# Designing a minibinder against a VOC family protein

The target was a VOC family protein from an Actinomycetes bacterium, possibly a single domain of it. The site comprised strand residues, including E30, V32, I34, F40, W42 and M58, and loops spanning A35 to L37 and P61 to M66.

Target sequence: MKLSTTQVWVRDQEEALSFWIDKVGFEVKEDVTIAELGNFRWLTVGPKGDDGTTIVLMAVPGQPVMDDATKSAVESLVAKGFATGLFFTTDDAQGEYDRLSAAGVEVLDKPMQQPYGLDFGFRDPSGNHYRVAQRSPIT

Starting binder, 63 residues: SKKEEIRKKSRAMRKALSMFYGQGFMSYDEVKKYANKMLKKLKEAGIDEADEIIDGFLEEVKQ

Computed backbone of the complex, before any changes:
Amino acid sequence: MKLSTTQVWVRDQEEALSFWIDKVGFEVKEDVTIAELGNFRWLTVGPKGDDGTTIVLMAVPGQPVMDDATKSAVESLVAKGFATGLFFTTDDAQGEYDRLSAAGVEVLDKPMQQPYGLDFGFRDPSGNHYRVAQRSPIT
Amino acid sequence: SKKEEIRKKSRAMRKALSMFYGQGFMSYDEVKKYANKMLKKLKEAGIDEADEIIDGFLEEVKQ
């Protein structure tokens, strides 16, 4: 069993797309608007040249998928930072940190040694959090 | 092509419907309603395996 797709909630899909493509350096995998579902946009991104795991950049859907009360409740929780975070690996955590910082990404701390490797965190425009780790051989 | 475009839409729609059903945002009857609308579009576009695609999808969601 392999993980194929994971989802993050985003406040604005074009804002999120610009962030992942232009700042993180991912590419679009799927971008399909479904008029029958209230113009729901199925938008996925992933690393360039890697057809493995993708991220669905999902706006909280309205009618007919969610009623207004449910949509508002989910949007409120996402805005408070209770959404899902993701962990990434890299061969060069310092290089990734420098690149993301220069692109204006909100990086949380400079890369620090952890039991699982050298890592740092960043946030997207919607307030979701992510970790990037360079693996440690032993600890 | 029209066939390639409707196939892409069908795959995206089925993934979205499956996710909404699994999250509890749609009932099976709602999923079936939208899947049957897509079936008509697949047939109109001349996709020969349209029934197999949609019937297979609905069986997987029902499980």

All structures and binding effects here were computed, not measured. Each round edited the working design, meaning the best binder so far, and was compared with it.

## The first helix and the adjoining loop

Round 1, M19L, left predicted affinity about the same. In the binder's first helix, methionine had touched target W42 and M58, while leucine reached only M58. That W42 contact seemed dispensable, but the working design kept M19.

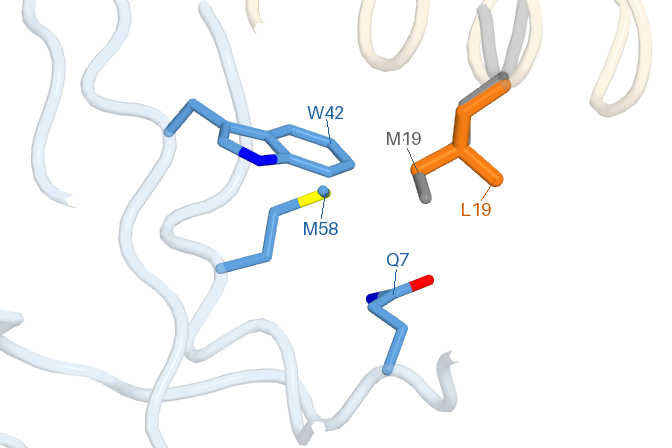
M19L beside target Q7, W42 and M58, with the old side chain gray, the new one orange and target residues blue. Throughout, dashed lines are the polar contacts of just the one model drawn; the text counts only contacts that most of the models share.

Round 2, M13Q+F20Y, seemed to hurt modelled binding badly. Binder M13 had lain against target I34 and L37, and binder F20 against target F40, P61 and V65. The pose shifted, leaving glutamine on target V32 and tyrosine on L37 and F40. Both edits added polarity at hydrophobic contacts, so either could have been responsible.

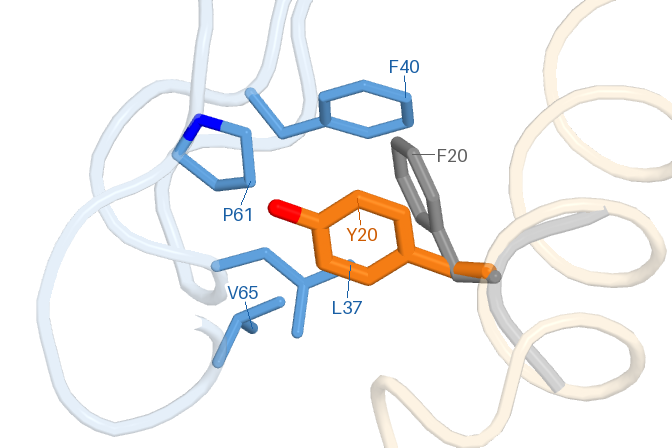
F20Y near target L37, F40, P61 and V65, with the old binder laid onto the new pose.

Round 3, Q23R+F25Y, weakened the predicted association. Arginine preserved the hydrogen bond to target Q7, while the binder's loop aromatic moved from target M66 to V65. Binder A16 and M19 also lost target W42, suggesting a disturbance beyond the edited positions.

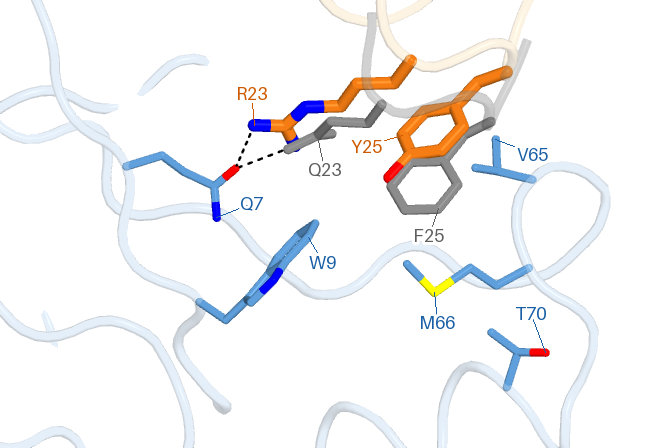
Q23R+F25Y with target Q7, W9, V65, M66 and T70.

## Aromatic contacts and the lysine at position 15

Round 4, Y34H, appeared to compromise computed binding. From the binder's second helix, tyrosine had spanned target L37 and P64. The smaller histidine kept only L37, and binder F20 lost target P61 and V65, so the larger ring may have helped seat that loop.

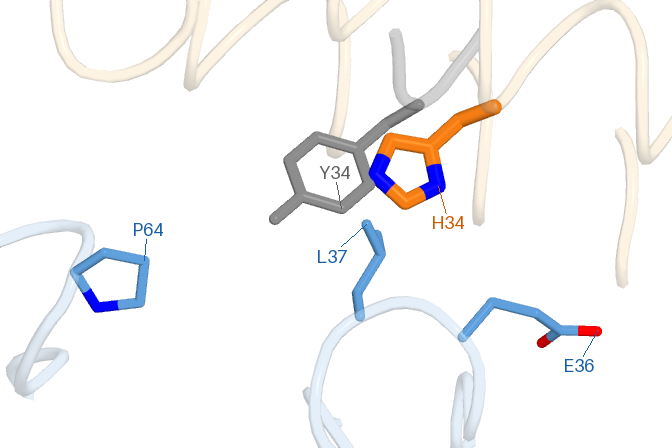
Y34H beside target E36, L37 and P64.

Round 5, K15M+F20V, was predicted to lower affinity sharply. Binder K15 had formed a salt bridge with target E30 while resting against W42. Methionine removed that charge, and valine removed the ring at position 20. No reliable pose emerged, and the two effects could not be separated.

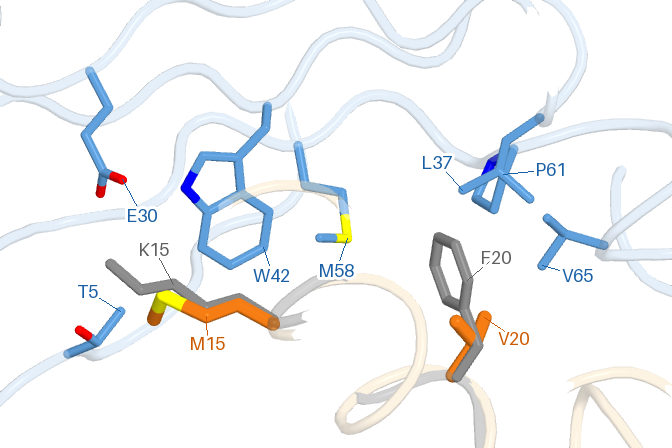
K15M+F20V laid onto the earlier pose, near target E30, W42, M58, P61 and V65.

Round 6, K15Q+F25W, seemed very damaging to modelled binding. Glutamine could not form a salt bridge with target E30, and tryptophan added bulk where phenylalanine had met target M66. The placement was again too uncertain to interpret.

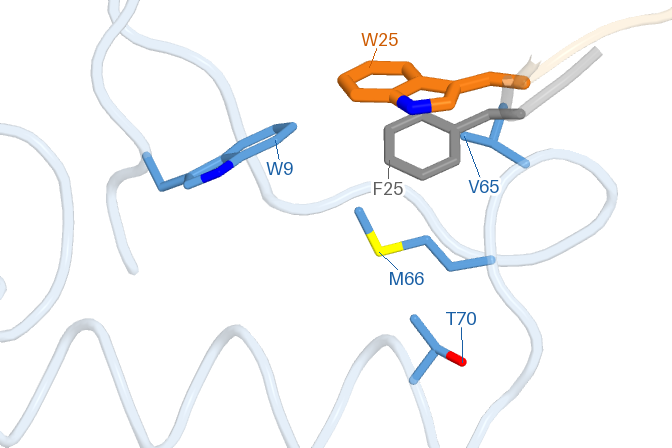
F25W with target W9, V65, M66 and T70.

## Along the target's V32 and W42

Round 7, K9V, strengthened the predicted association and was carried forward. Lysine had touched target V32 and I34 and paired with E36, whereas valine kept only V32. Meanwhile binder M13 gained target E36, and binder F20 gained target M58. Better seating of the helix may have outweighed the lost salt bridge.

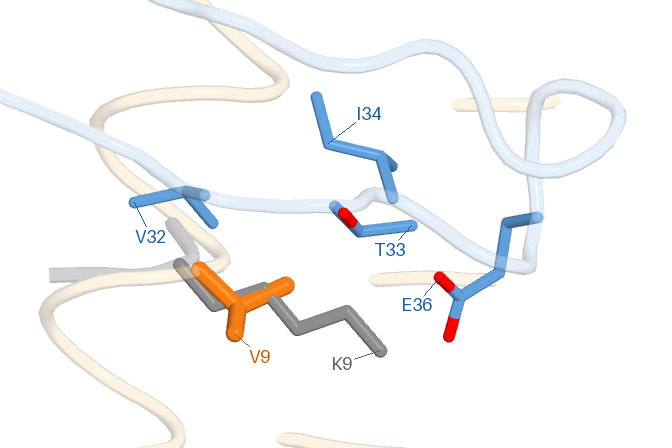
K9V beside target V32, T33, I34 and E36.

Round 8, V9F+M13R, appeared to compromise computed binding severely. Phenylalanine enlarged the side chain at target V32, and arginine put a charge where methionine had touched target I34, E36 and L37. Without a trustworthy pose, the cause remained open.

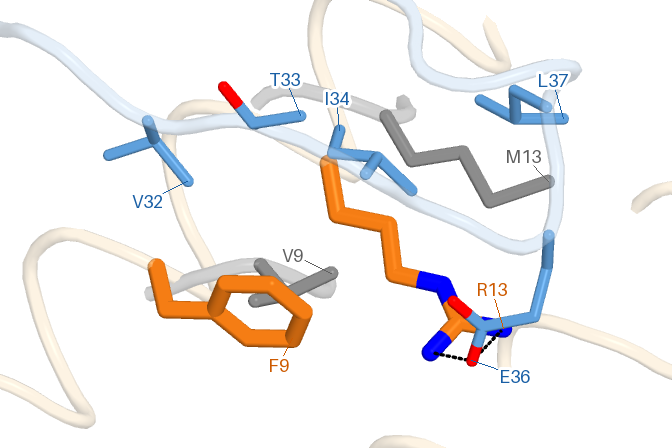
V9F+M13R with target V32, T33, I34, E36 and L37.

Round 9, A12I+K41R, was expected to reduce affinity greatly. Arginine retained the second helix's salt bridge to target E36. Isoleucine added target I34 to alanine's contacts with V32 and W42, but binder A16 and M19 lost W42, as though the helix had been propped away.

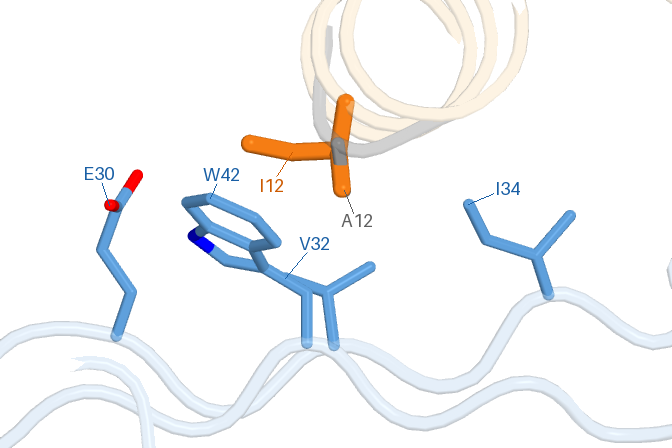
A12I beside target E30, V32, I34 and W42.

Round 10, A12V alone, seemed to hurt modelled binding badly. Valine also reached target I34, while binder A16 lost target W42 and binder V9 lost target V32. Even modest extra bulk apparently cost the neighbors their fit, and valine's branched shape also suits a helix less well than alanine.

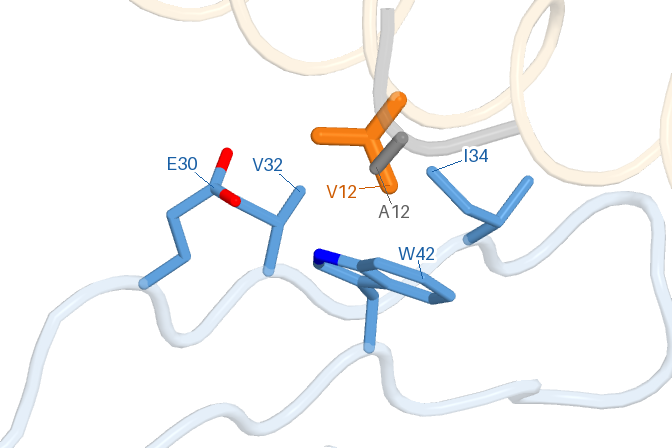
A12V beside target E30, V32, I34 and W42.

Round 11, A12L+M19Q, greatly weakened the predicted association and gave no dependable pose. Leucine enlarged position 12, and glutamine put a polar group where methionine had met target Q7, W42 and M58. Since leucine favors helices, crowding was the simplest explanation fitting all the position 12 variants, though M19Q may have contributed.

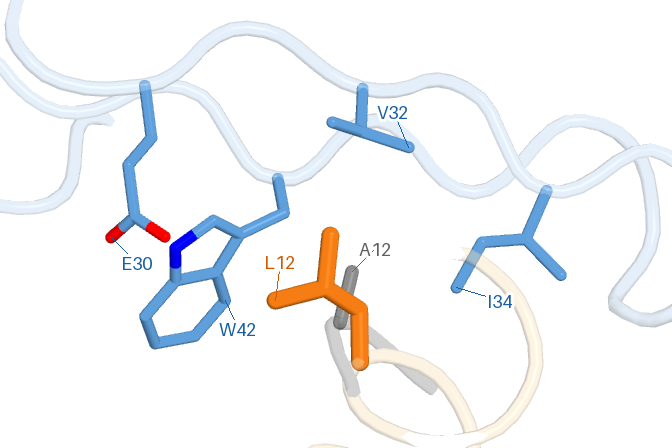
A12L with target E30, V32, I34 and W42.

## The contacts around F40 and E30

Round 12, F20Y alone, appeared to compromise computed binding heavily. Tyrosine kept target F40, M58 and V65 but lost P61. Binder M26 and Y34 also came away from target V65 and P64, respectively. The added hydroxyl probably fitted poorly in this nonpolar patch, which may partly explain round 2.

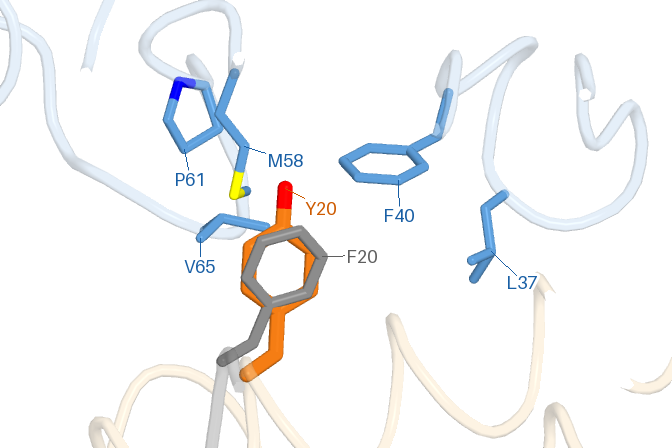
F20Y among target L37, F40, M58, P61 and V65.

Round 13, K15Y, was predicted to cut affinity steeply. Tyrosine still lay against target W42, but the salt bridge to target E30 vanished, and binder F20 lost target M58. Together with rounds 5 and 6, this suggested that position 15 needed its positive charge.

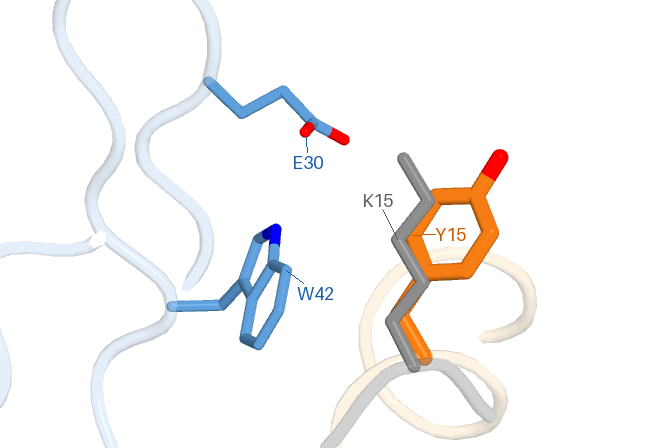
K15Y beside target E30 and W42.

## The target's E36 loop and the second helix

Round 14, V9Y+E30K, seemed to help modelled binding, and both edits were kept. Where valine had touched only target V32, tyrosine also reached I34 and E36 and hydrogen-bonded to E36 and the A35 backbone. Binder E30 had made no steady contact, and its replacement only grazed target P64. Tyrosine's ring and hydroxyl offered the likelier explanation, but neither edit was tested alone.

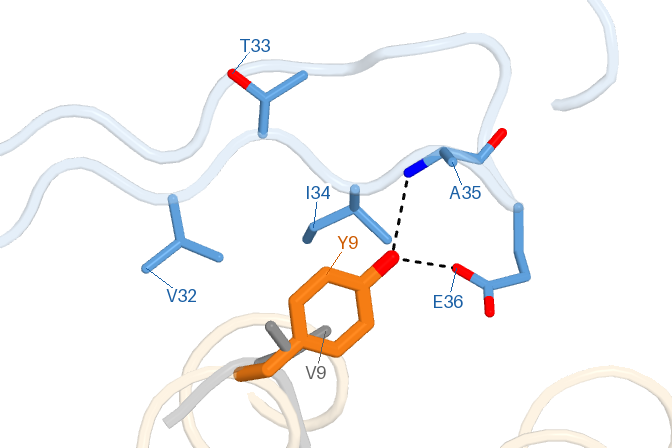
V9Y with target V32, T33, I34, A35 and E36.

Round 15, K37I+M38L, strengthened the predicted association and joined the working design. Neither of these second-helix positions had steadily touched the target. Afterwards isoleucine only brushed target E36, leucine still made no stable contact, and binder M13 lost E36. The contacts did not explain the gain.

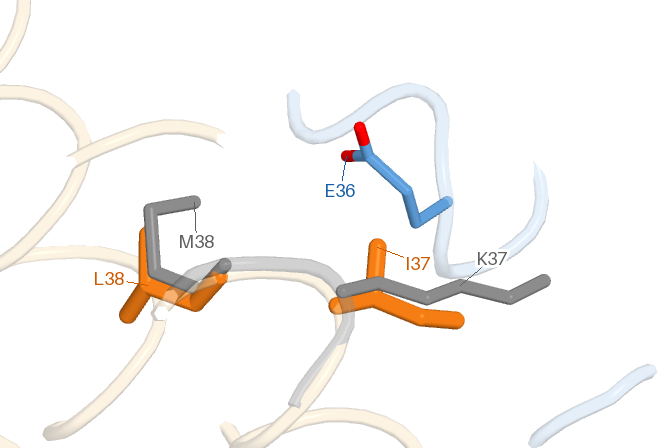
K37I+M38L near target E36.

Round 16, Y34N+I37V, appeared to compromise computed binding. Tyrosine had covered target E36, L37 and P64, whereas asparagine scarcely reached E36 and L37 and missed P64. Valine settled against E36, but binder M26 lost target V65. The result echoed Y34H, although I37V could have shared the blame.

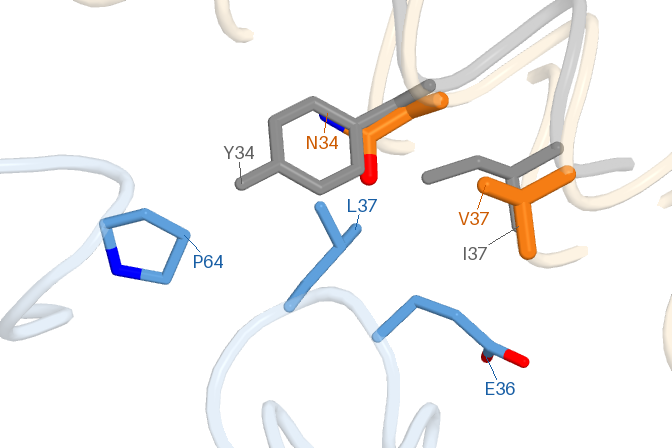
Y34N+I37V beside target E36, L37 and P64.

## What this target wants from a binder

The best design came from round 15 and carried K9Y+E30K+K37I+M38L relative to the start. It was predicted to bind far better than the starting binder, with a confidently modelled interface in which binder K30 hydrogen-bonded to the backbone of target P64.

Final sequence: SKKEEIRKYSRAMRKALSMFYGQGFMSYDKVKKYANILLKKLKEAGIDEADEIIDGFLEEVKQ

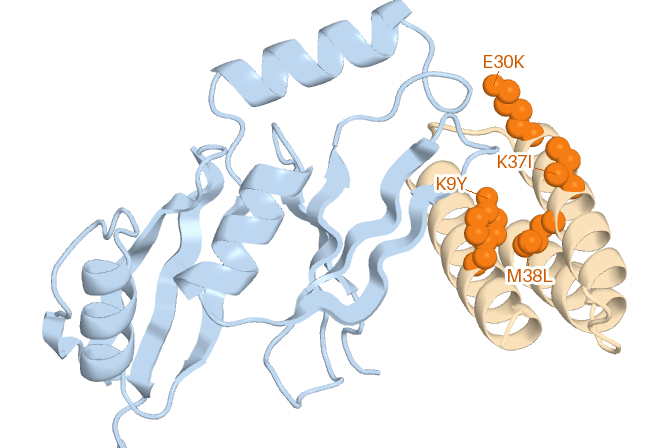
The final complex, with the target pale blue, the binder pale orange and side chains that differ from the start as orange spheres.

The predictions favored a first helix lying close against the target's strands. The clearest preferences were a small alanine at binder position 12 against target V32 and W42, lysine at 15 to pair with target E30, and phenylalanine at 20 among target F40, M58, P61 and V65. Position 19 accepted either methionine or leucine. At position 9, valine outperformed lysine, and the best design used a tyrosine that reached the target's A35 and E36.

On the second helix, the predictions favored tyrosine at 34, bridging target L37 and P64. Binder K30, I37 and L38 arrived in favorable pairs, so their separate value stayed unknown. Binder M13, Q23, F25 and K41 were changed only in unfavorable pairs, making them sensible defaults. The edits to avoid, on these predictions, were extra bulk at 12, loss of charge at 15, a hydroxyl on the ring at 20, and a smaller polar side chain at 34.